# Recognition of a DUF4369 domain-containing protein by a helical minibinder

The site on this DUF4369 domain-containing protein posed a problem of mixed chemistry. Acidic side chains and exposed loop backbone lay near a helix rich in leucine and phenylalanine. A partner had to compensate polar groups for the water they lost while also fitting against a nonpolar surface.

Target sequence: MKLLYTLLFLFIVSCSSGNQTSKNDKLVQALNNPDLTIRGNLVEIGPNEYRVDYYDIHEKDSHFAFLNKKGYQGGGPSWLGIIYGAIQMSDPTIAAKIRFDDEAEGLAIWSSDRESLNKVGRLISMVKSDESIILKAIQVAEQAGEME

Starting binder, 90 residues: MRLPKELRQLLRRLRDRIRENNADDPERLEENLSRYIRLYRYLSNNPDAPPEEVRERLRRFLREAFGSDELEDFVDAFYRYWKRYRRRRQ

The two are predicted to dock like this:
Amino acid sequence: MKLLYTLLFLFIVSCSSGNQTSKNDKLVQALNNPDLTIRGNLVEIGPNEYRVDYYDIHEKDSHFAFLNKKGYQGGGPSWLGIIYGAIQMSDPTIAAKIRFDDEAEGLAIWSSDRESLNKVGRLISMVKSDESIILKAIQVAEQAGEME
Amino acid sequence: MRLPKELRQLLRRLRDRIRENNADDPERLEENLSRYIRLYRYLSNNPDAPPEEVRERLRRFLREAFGSDELEDFVDAFYRYWKRYRRRRQ
Repeated sequence: MKLLYTLLFLFIVSCSSGNQTSKNDKLVQALNNPDLTIRGNLVEIGPNEYRVDYYDIHEKDSHFAFLNKKGYQGGGPSWLGIIYGAIQMSDPTIAAKIRFDDEAEGLAIWSSDRESLNKVGRLISMVKSDESIILKAIQVAEQAGEME
Repeated sequence: MRLPKELRQLLRRLRDRIRENNADDPERLEENLSRYIRLYRYLSNNPDAPPEEVRERLRRFLREAFGSDELEDFVDAFYRYWKRYRRRRQ
């Protein structure tokens, strides 16, 4: 029996219902807050085709070192997870409107819905401003297996 | 480049084990998490790495972060997934 598989078997005893993610008031309020900076670079590829490029590592308030210290890759794989977690804690319906394409240093977020991308940009601003919020978003992403 | 789901799951379990094994030693925890991140980056940046190179890199990581020779079954499983992953990319 492999040690890693033995640990897995210990966790399969009783898993019969899904988790419901609790909302975070600051993230809910961030979705439409006009005072929050919309992070990321939005590019209009064509009618109803948008992409946001986000590279936290290039920002003066980068969380790259903070994430690395906690065992996370710090670039695109990490921010995919953080954004996923922030969405679940605010408006989970956004997840169905976007698609992630992560790379080592950043990620592209695609959507036909510009407003959803603007909301994501505001969620990014909120998680960067409050350490307790980014940690909760990370926790949600870890529980979903989306945090690298 | 995004690693396939099966490899990411295995890697996350290694990270969890480092956290468990080093919970009482923050300096050692940070050191071993740094080793883990370097392994993760190597794998994601080198999708065409020869399987024997990956196997040796993983053995070195496990010796340094876990100090155990009980992990050879994990090394063999990872090696098999890596060979399958590499073939699908070609």

Structures and outcomes alike were computed, with prediction rather than an assay deciding every comparison. Each candidate was made from, and compared with, the best design up to that point, called the baseline. Target residues are identified as such below, and all others belong to the binder.

## 1. L43I

With L43I, the binder was predicted to grip the target better. Neither leucine nor isoleucine at this helix 2 position made a lasting target contact, and elsewhere E30 lost its packing against target K69. The contacts did not explain the gain, although branching nearer the backbone may have adjusted the binder's internal packing. This candidate became the baseline.

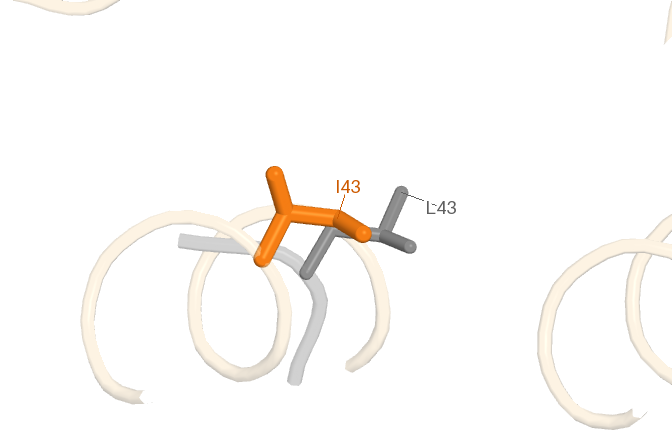
L43I, with the old side chain in gray and the new in orange; target residues, blue in the close-ups, are too distant to appear here. Dashes in these pictures mark polar contacts in a single prediction; the description keeps to bonds found in a majority of the models.

## 2. L33V and L62D

Where L33V and L62D were made, predicted affinity fell steeply. L33 in helix 2 had rested against target G71, while L62 in helix 3 had only grazed target L3. The candidate could not be placed reliably on the target. Replacing leucine with a charged aspartate may have disturbed the helical bundle, but this comparison did not separate the two substitutions. The baseline was retained.

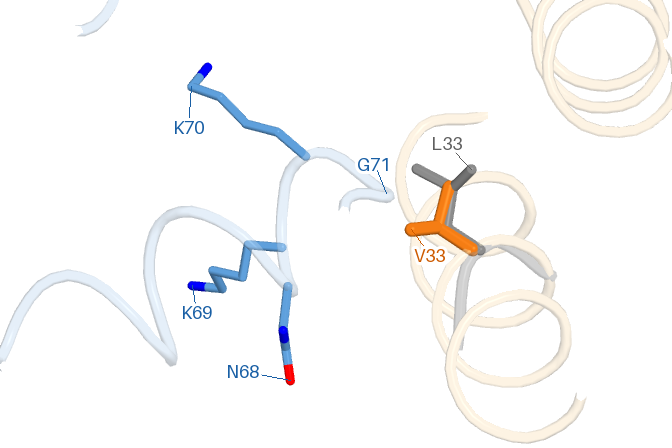
L33V, laid onto the earlier design's pose, beside target N68, K69, K70 and G71.

## 3. R41Y

When edited by R41Y, the binder was expected to bind less strongly. In helix 2, R41 had packed against target F64 and hydrogen-bonded to target N68 and the backbone of target Q73. Tyrosine kept both bonds but packed against target Q73 instead. Among other changes, the salt bridge to target E148 passed from R12 to R2, and R15 exchanged a bond to that residue's backbone for one to target G71. A rigid, neutral ring apparently suited this position less well than a flexible cation, and it was not kept.

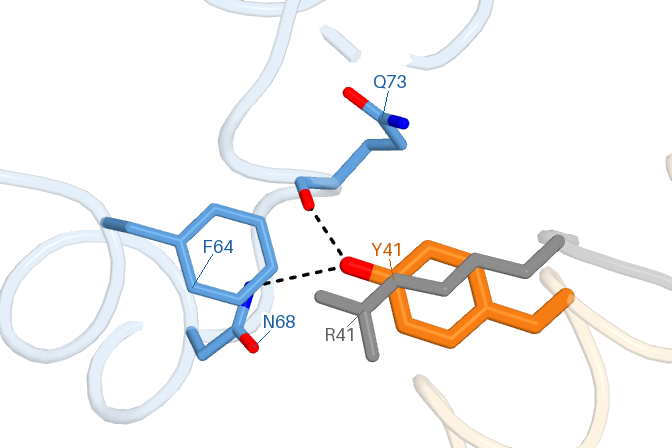
R41Y with target F64, N68 and Q73.

## 4. M1L and E20D

With M1L and E20D installed, the candidate was modelled as a far inferior binder. At the start of the chain, M1 had shared a backbone hydrogen bond with target D102, which L1 merely brushed. Position 20 in helix 1 had no persistent target contact in either form.

Elsewhere, R12 lost its bond to the backbone of target G145, along with its packing and salt bridge at target E148, which R2 and Y40 now engaged. The release of R12 may have contributed, but neither substitution could be singled out. Both were dropped.

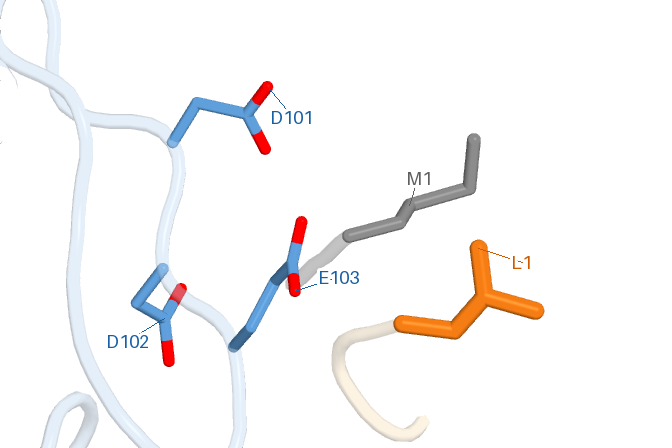
M1L with target D101, D102 and E103.

## 5. R8N and E30Q

The R8N and E30Q candidate was expected to bind much more weakly than the baseline. In helix 1, N8 still lay against target E148 but, being neutral, could not reproduce the arginine's salt bridge. In helix 2, Q30 packed against target K69 and bonded to its backbone, where E30 had made only a glancing contact.

The binder also shifted, losing the R2 salt bridge to target D102 and the packing of R12 and I37 against target E148 and Y72, respectively. Removing a positive charge beside an acidic loop was a plausible cause, though it was not tested alone. The baseline stood.

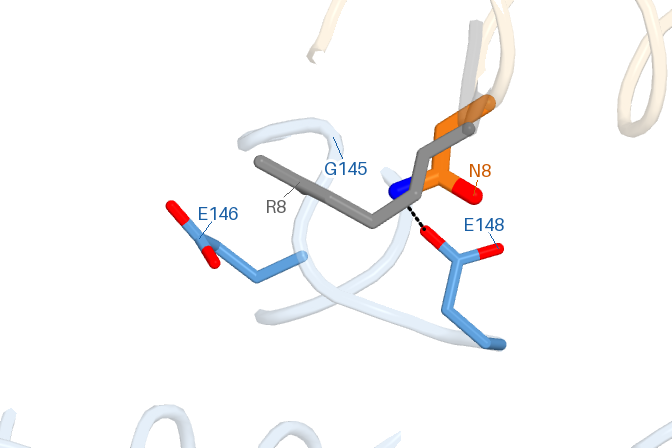
R8N with target G145, E146 and E148.

## 6. M1G and R13A

The M1G and R13A candidate showed stronger predicted binding than the baseline. G1 gave up the backbone bond to target D102 and lightly touched target D101 and D102. In helix 1, A13 only just reached target L7, against which R13 had packed. Meanwhile, R15 gained a bond to the backbone of target G71, and E30 regained its packing against target K69.

A more flexible terminus or the removal of a charge from a nonpolar surface could have helped. The result also suggested that losing the terminal bond did not by itself explain candidate 4. Both substitutions were carried forward.

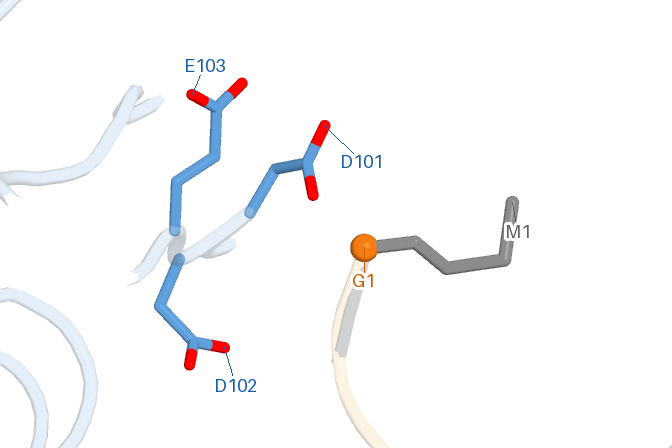
M1G with target D101, D102 and E103.

## 7. Q9E

With Q9E, the binder's predicted grip was about the same. Neither glutamine nor glutamate at this helix 1 position held a consistent target contact, so the added charge presumably had little to act on. The substitution was not adopted.

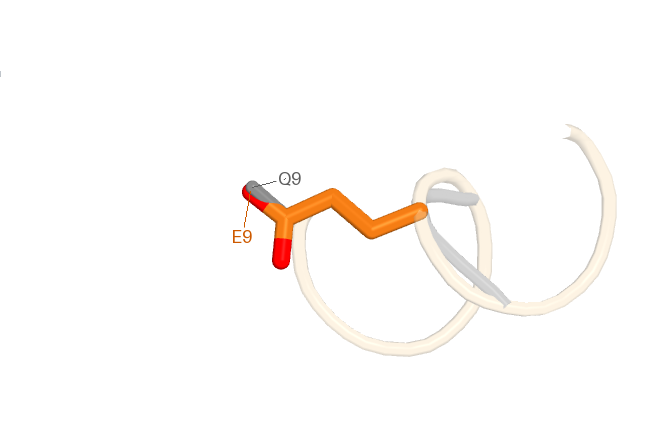
Q9E, with the old binder laid onto the new pose and no target residue near enough to be drawn.

## 8. I37V

Where I37V was made, computed affinity climbed. I37 in helix 2 had lain against target G71 and Y72. Valine, one carbon smaller, preserved those contacts and added target N68. The shorter side chain may have let the helix settle closer to the target loop while remaining branched and nonpolar. I37V entered the baseline.

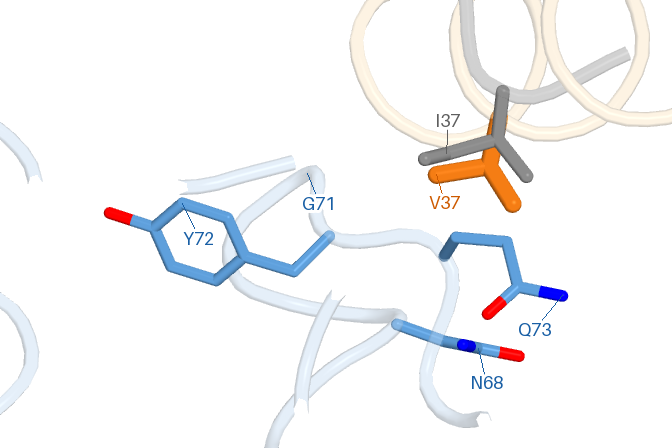
I37V with target N68, G71, Y72 and Q73.

## 9. R2H and R12K

Once edited by R2H and R12K, the binder was predicted to bind less strongly. R2, in the opening loop, had packed against target L80 and D102 and formed salt bridges with target D102 and E146. Histidine made only a bond to the backbone of target D102.

In helix 1, K12 kept the bond to the backbone of target G145 but lost the packing there and the salt bridge to target E148. Reduced ion pairing probably mattered, although its cost could not be divided between the positions. Neither substitution was kept.

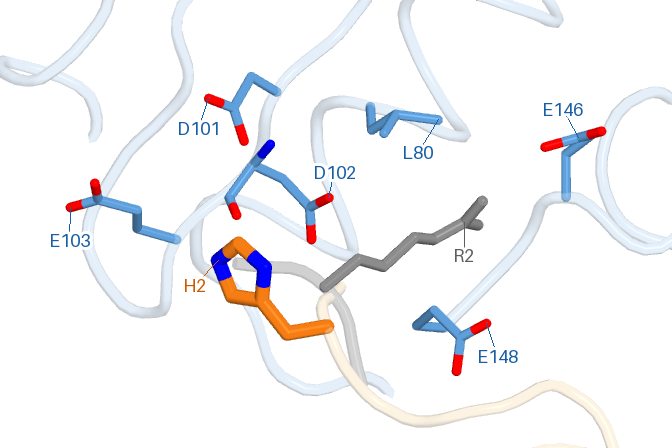
R2H with target L80, D101, D102, E103, E146 and E148.

## 10. Q9E

With Q9E installed on the baseline that now carried V37, the candidate was modelled as an equivalent binder. Here Q9 leaned against target F11, whereas E9 made no regular contact. That packing appeared to contribute little, and the baseline was unchanged.

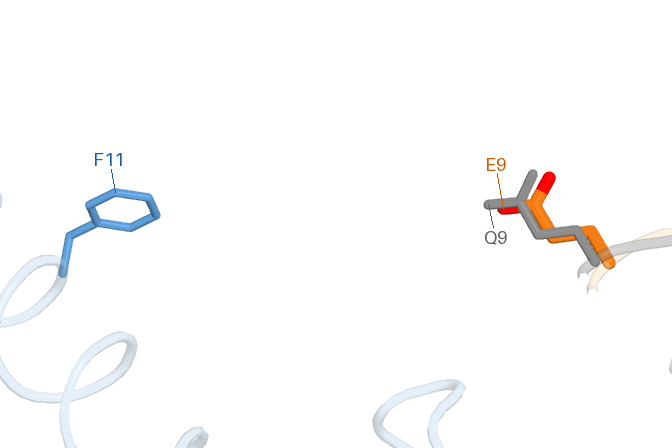
Q9E with target F11.

## 11. R15S

The R15S candidate was expected to bind far more weakly than the baseline. From helix 1, R15 had hydrogen-bonded to the backbones of target G71, M147 and E148 and packed against target G71 and Y72. With serine, no dependable bound arrangement emerged.

Arginine combines long reach with several hydrogen-bond donors, which here allowed one side chain to span two target loops. Serine was presumably too short to do so. R15 was retained.

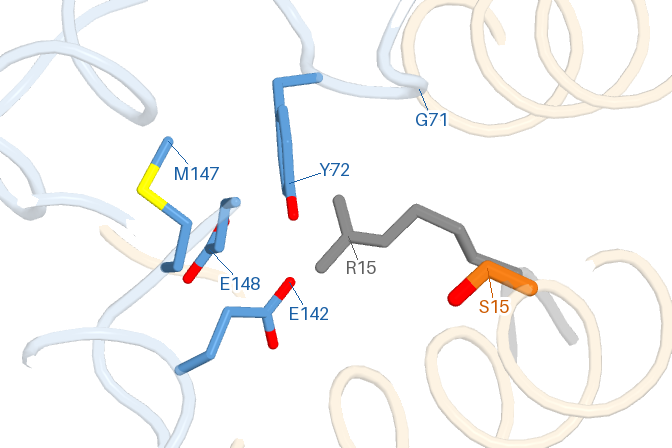
R15S with target G71, Y72, E142, M147 and E148.

## 12. Q9E and P26D

The Q9E and P26D candidate showed predicted binding on par with the baseline. Packing between position 9 and target F11 dwindled to a light touch, and position 26 in helix 2 had no sustained target contact as either proline or aspartate. Both positions seemed peripheral enough to accept a negative charge. Neither substitution was carried forward.

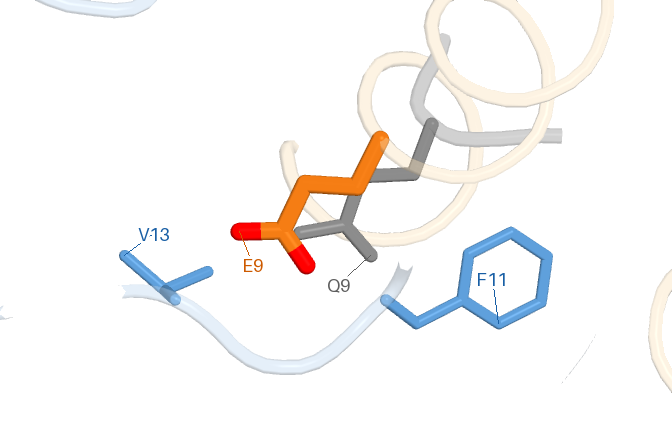
Q9E with target F11 and V13.

## 13. L33R

With L33R, the binder was predicted to grip the target far worse. L33 had fitted against target K70 and G71, but the arginine candidate could not be positioned with confidence. A long cation was probably hard to accommodate against this close-fitting, lysine-bearing stretch of the target. The baseline kept its leucine.

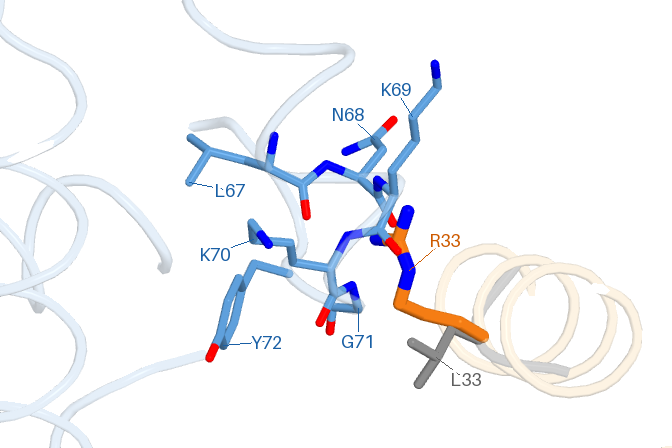
L33R, laid onto the earlier design's pose, beside target L67, N68, K69, K70, G71 and Y72.

## 14. L10Y and Y40N

Where L10Y and Y40N were made, predicted affinity rose. In helix 1, Y10 skimmed target L8, whereas L10 had made no lasting contact. In helix 2, Y40 had covered target Q73, P77 and E148, of which N40 retained only Q73.

Neighbouring residues gained, however. R41 added packing against target Q73 and a salt bridge to target E105, and S44 formed a hydrogen bond to target Q73. Removing the bulky ring may have let this part of the helix approach more closely, though a contribution from L10Y could not be excluded. Both substitutions joined the baseline.

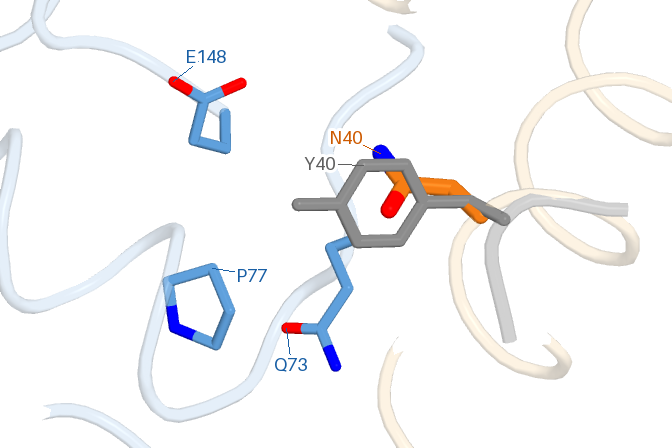
Y40N with target Q73, P77 and E148.

## 15. L62F and E70D

When edited by L62F and E70D, the binder was computed to bind less strongly. Position 62 in helix 3 had no stable target contact before or after, and loop residue 70 lost only a marginal contact with target M1.

Farther away, S44 lost its bond to target Q73 and N45 its packing against target A104, while R2 gained a backbone bond to target D102 and V37 gained packing against target Y72. The effect seemed indirect, and the local contacts did not account for it. Both substitutions were set aside.

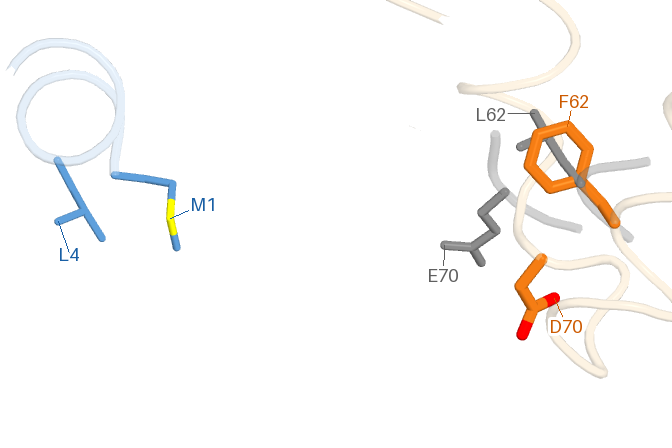
L62F and E70D with target M1 and L4.

## 16. L14F and L33V

With L14F and L33V installed, the candidate was predicted to be an equivalent binder. Position 14 in helix 1 remained without a regular target contact. V33 replaced leucine's packing against target G71 with faint contacts along target N68 to G71.

R15 exchanged its bond to target G71 for a salt bridge to target E142, and S44 gained packing against target Q73, while A13 and R17 lost theirs against target L7 and L3, respectively. These changes may have offset one another. The tolerance of valine here pointed to L62D as the likelier liability in candidate 2, although the backgrounds differed. The baseline was retained.

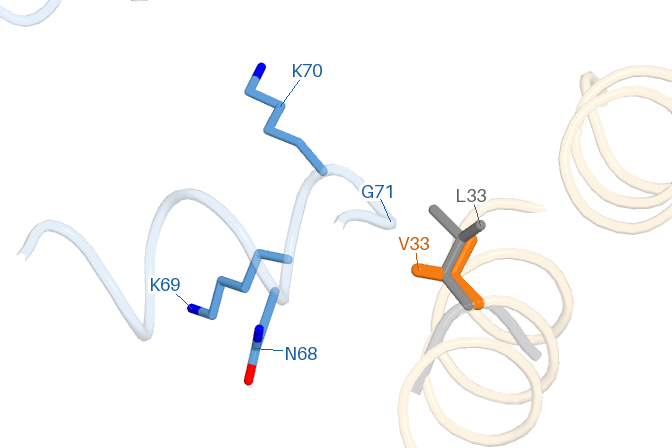
L33V with target N68, K69, K70 and G71.

## What the site favored

The best design overall was candidate 14, which carried M1G, L10Y, R13A, I37V, Y40N and L43I. It was predicted to bind far better than the starting design, and its interface was modelled with confidence.

Final binder: GRLPKELRQYLRALRDRIRENNADDPERLEENLSRYVRLNRYISNNPDAPPEEVRERLRRFLREAFGSDELEDFVDAFYRYWKRYRRRRQ

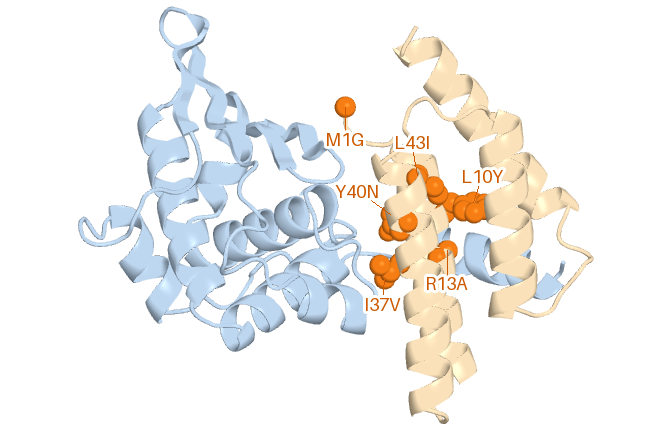
The final complex, with the target in pale blue, the binder in pale orange and the side chains that differ from the start as orange spheres.

The predictions favored arginines facing the target's acidic groups and exposed backbone. The clearest cases were R15, which bridged target G71 and the target's C terminus, and R41, which met target F64, Q73 and E105. R2, R8 and R12 lay along target D102 and G145 to E148, but were substituted only in paired changes. R19, which engaged target K70, Y72 and E142, was never varied.

Against the target loop around G71 and Q73, the predictions favored modest size: leucine or possibly valine at 33, valine at 37 and, in company with Y10, asparagine at 40. The polar S44 and N45 extended this face to target A104, while A13, D16, R17 and F74 met the target's nonpolar helix. Away from direct contact, isoleucine was preferred to leucine at 43, and glutamate at the peripheral position 9 brought no benefit.

The predictions argued against shortening R15 to serine, placing arginine at 33 or tyrosine at 41 and, less certainly, replacing the arginines at 2, 8 and 12 or the leucine at 62.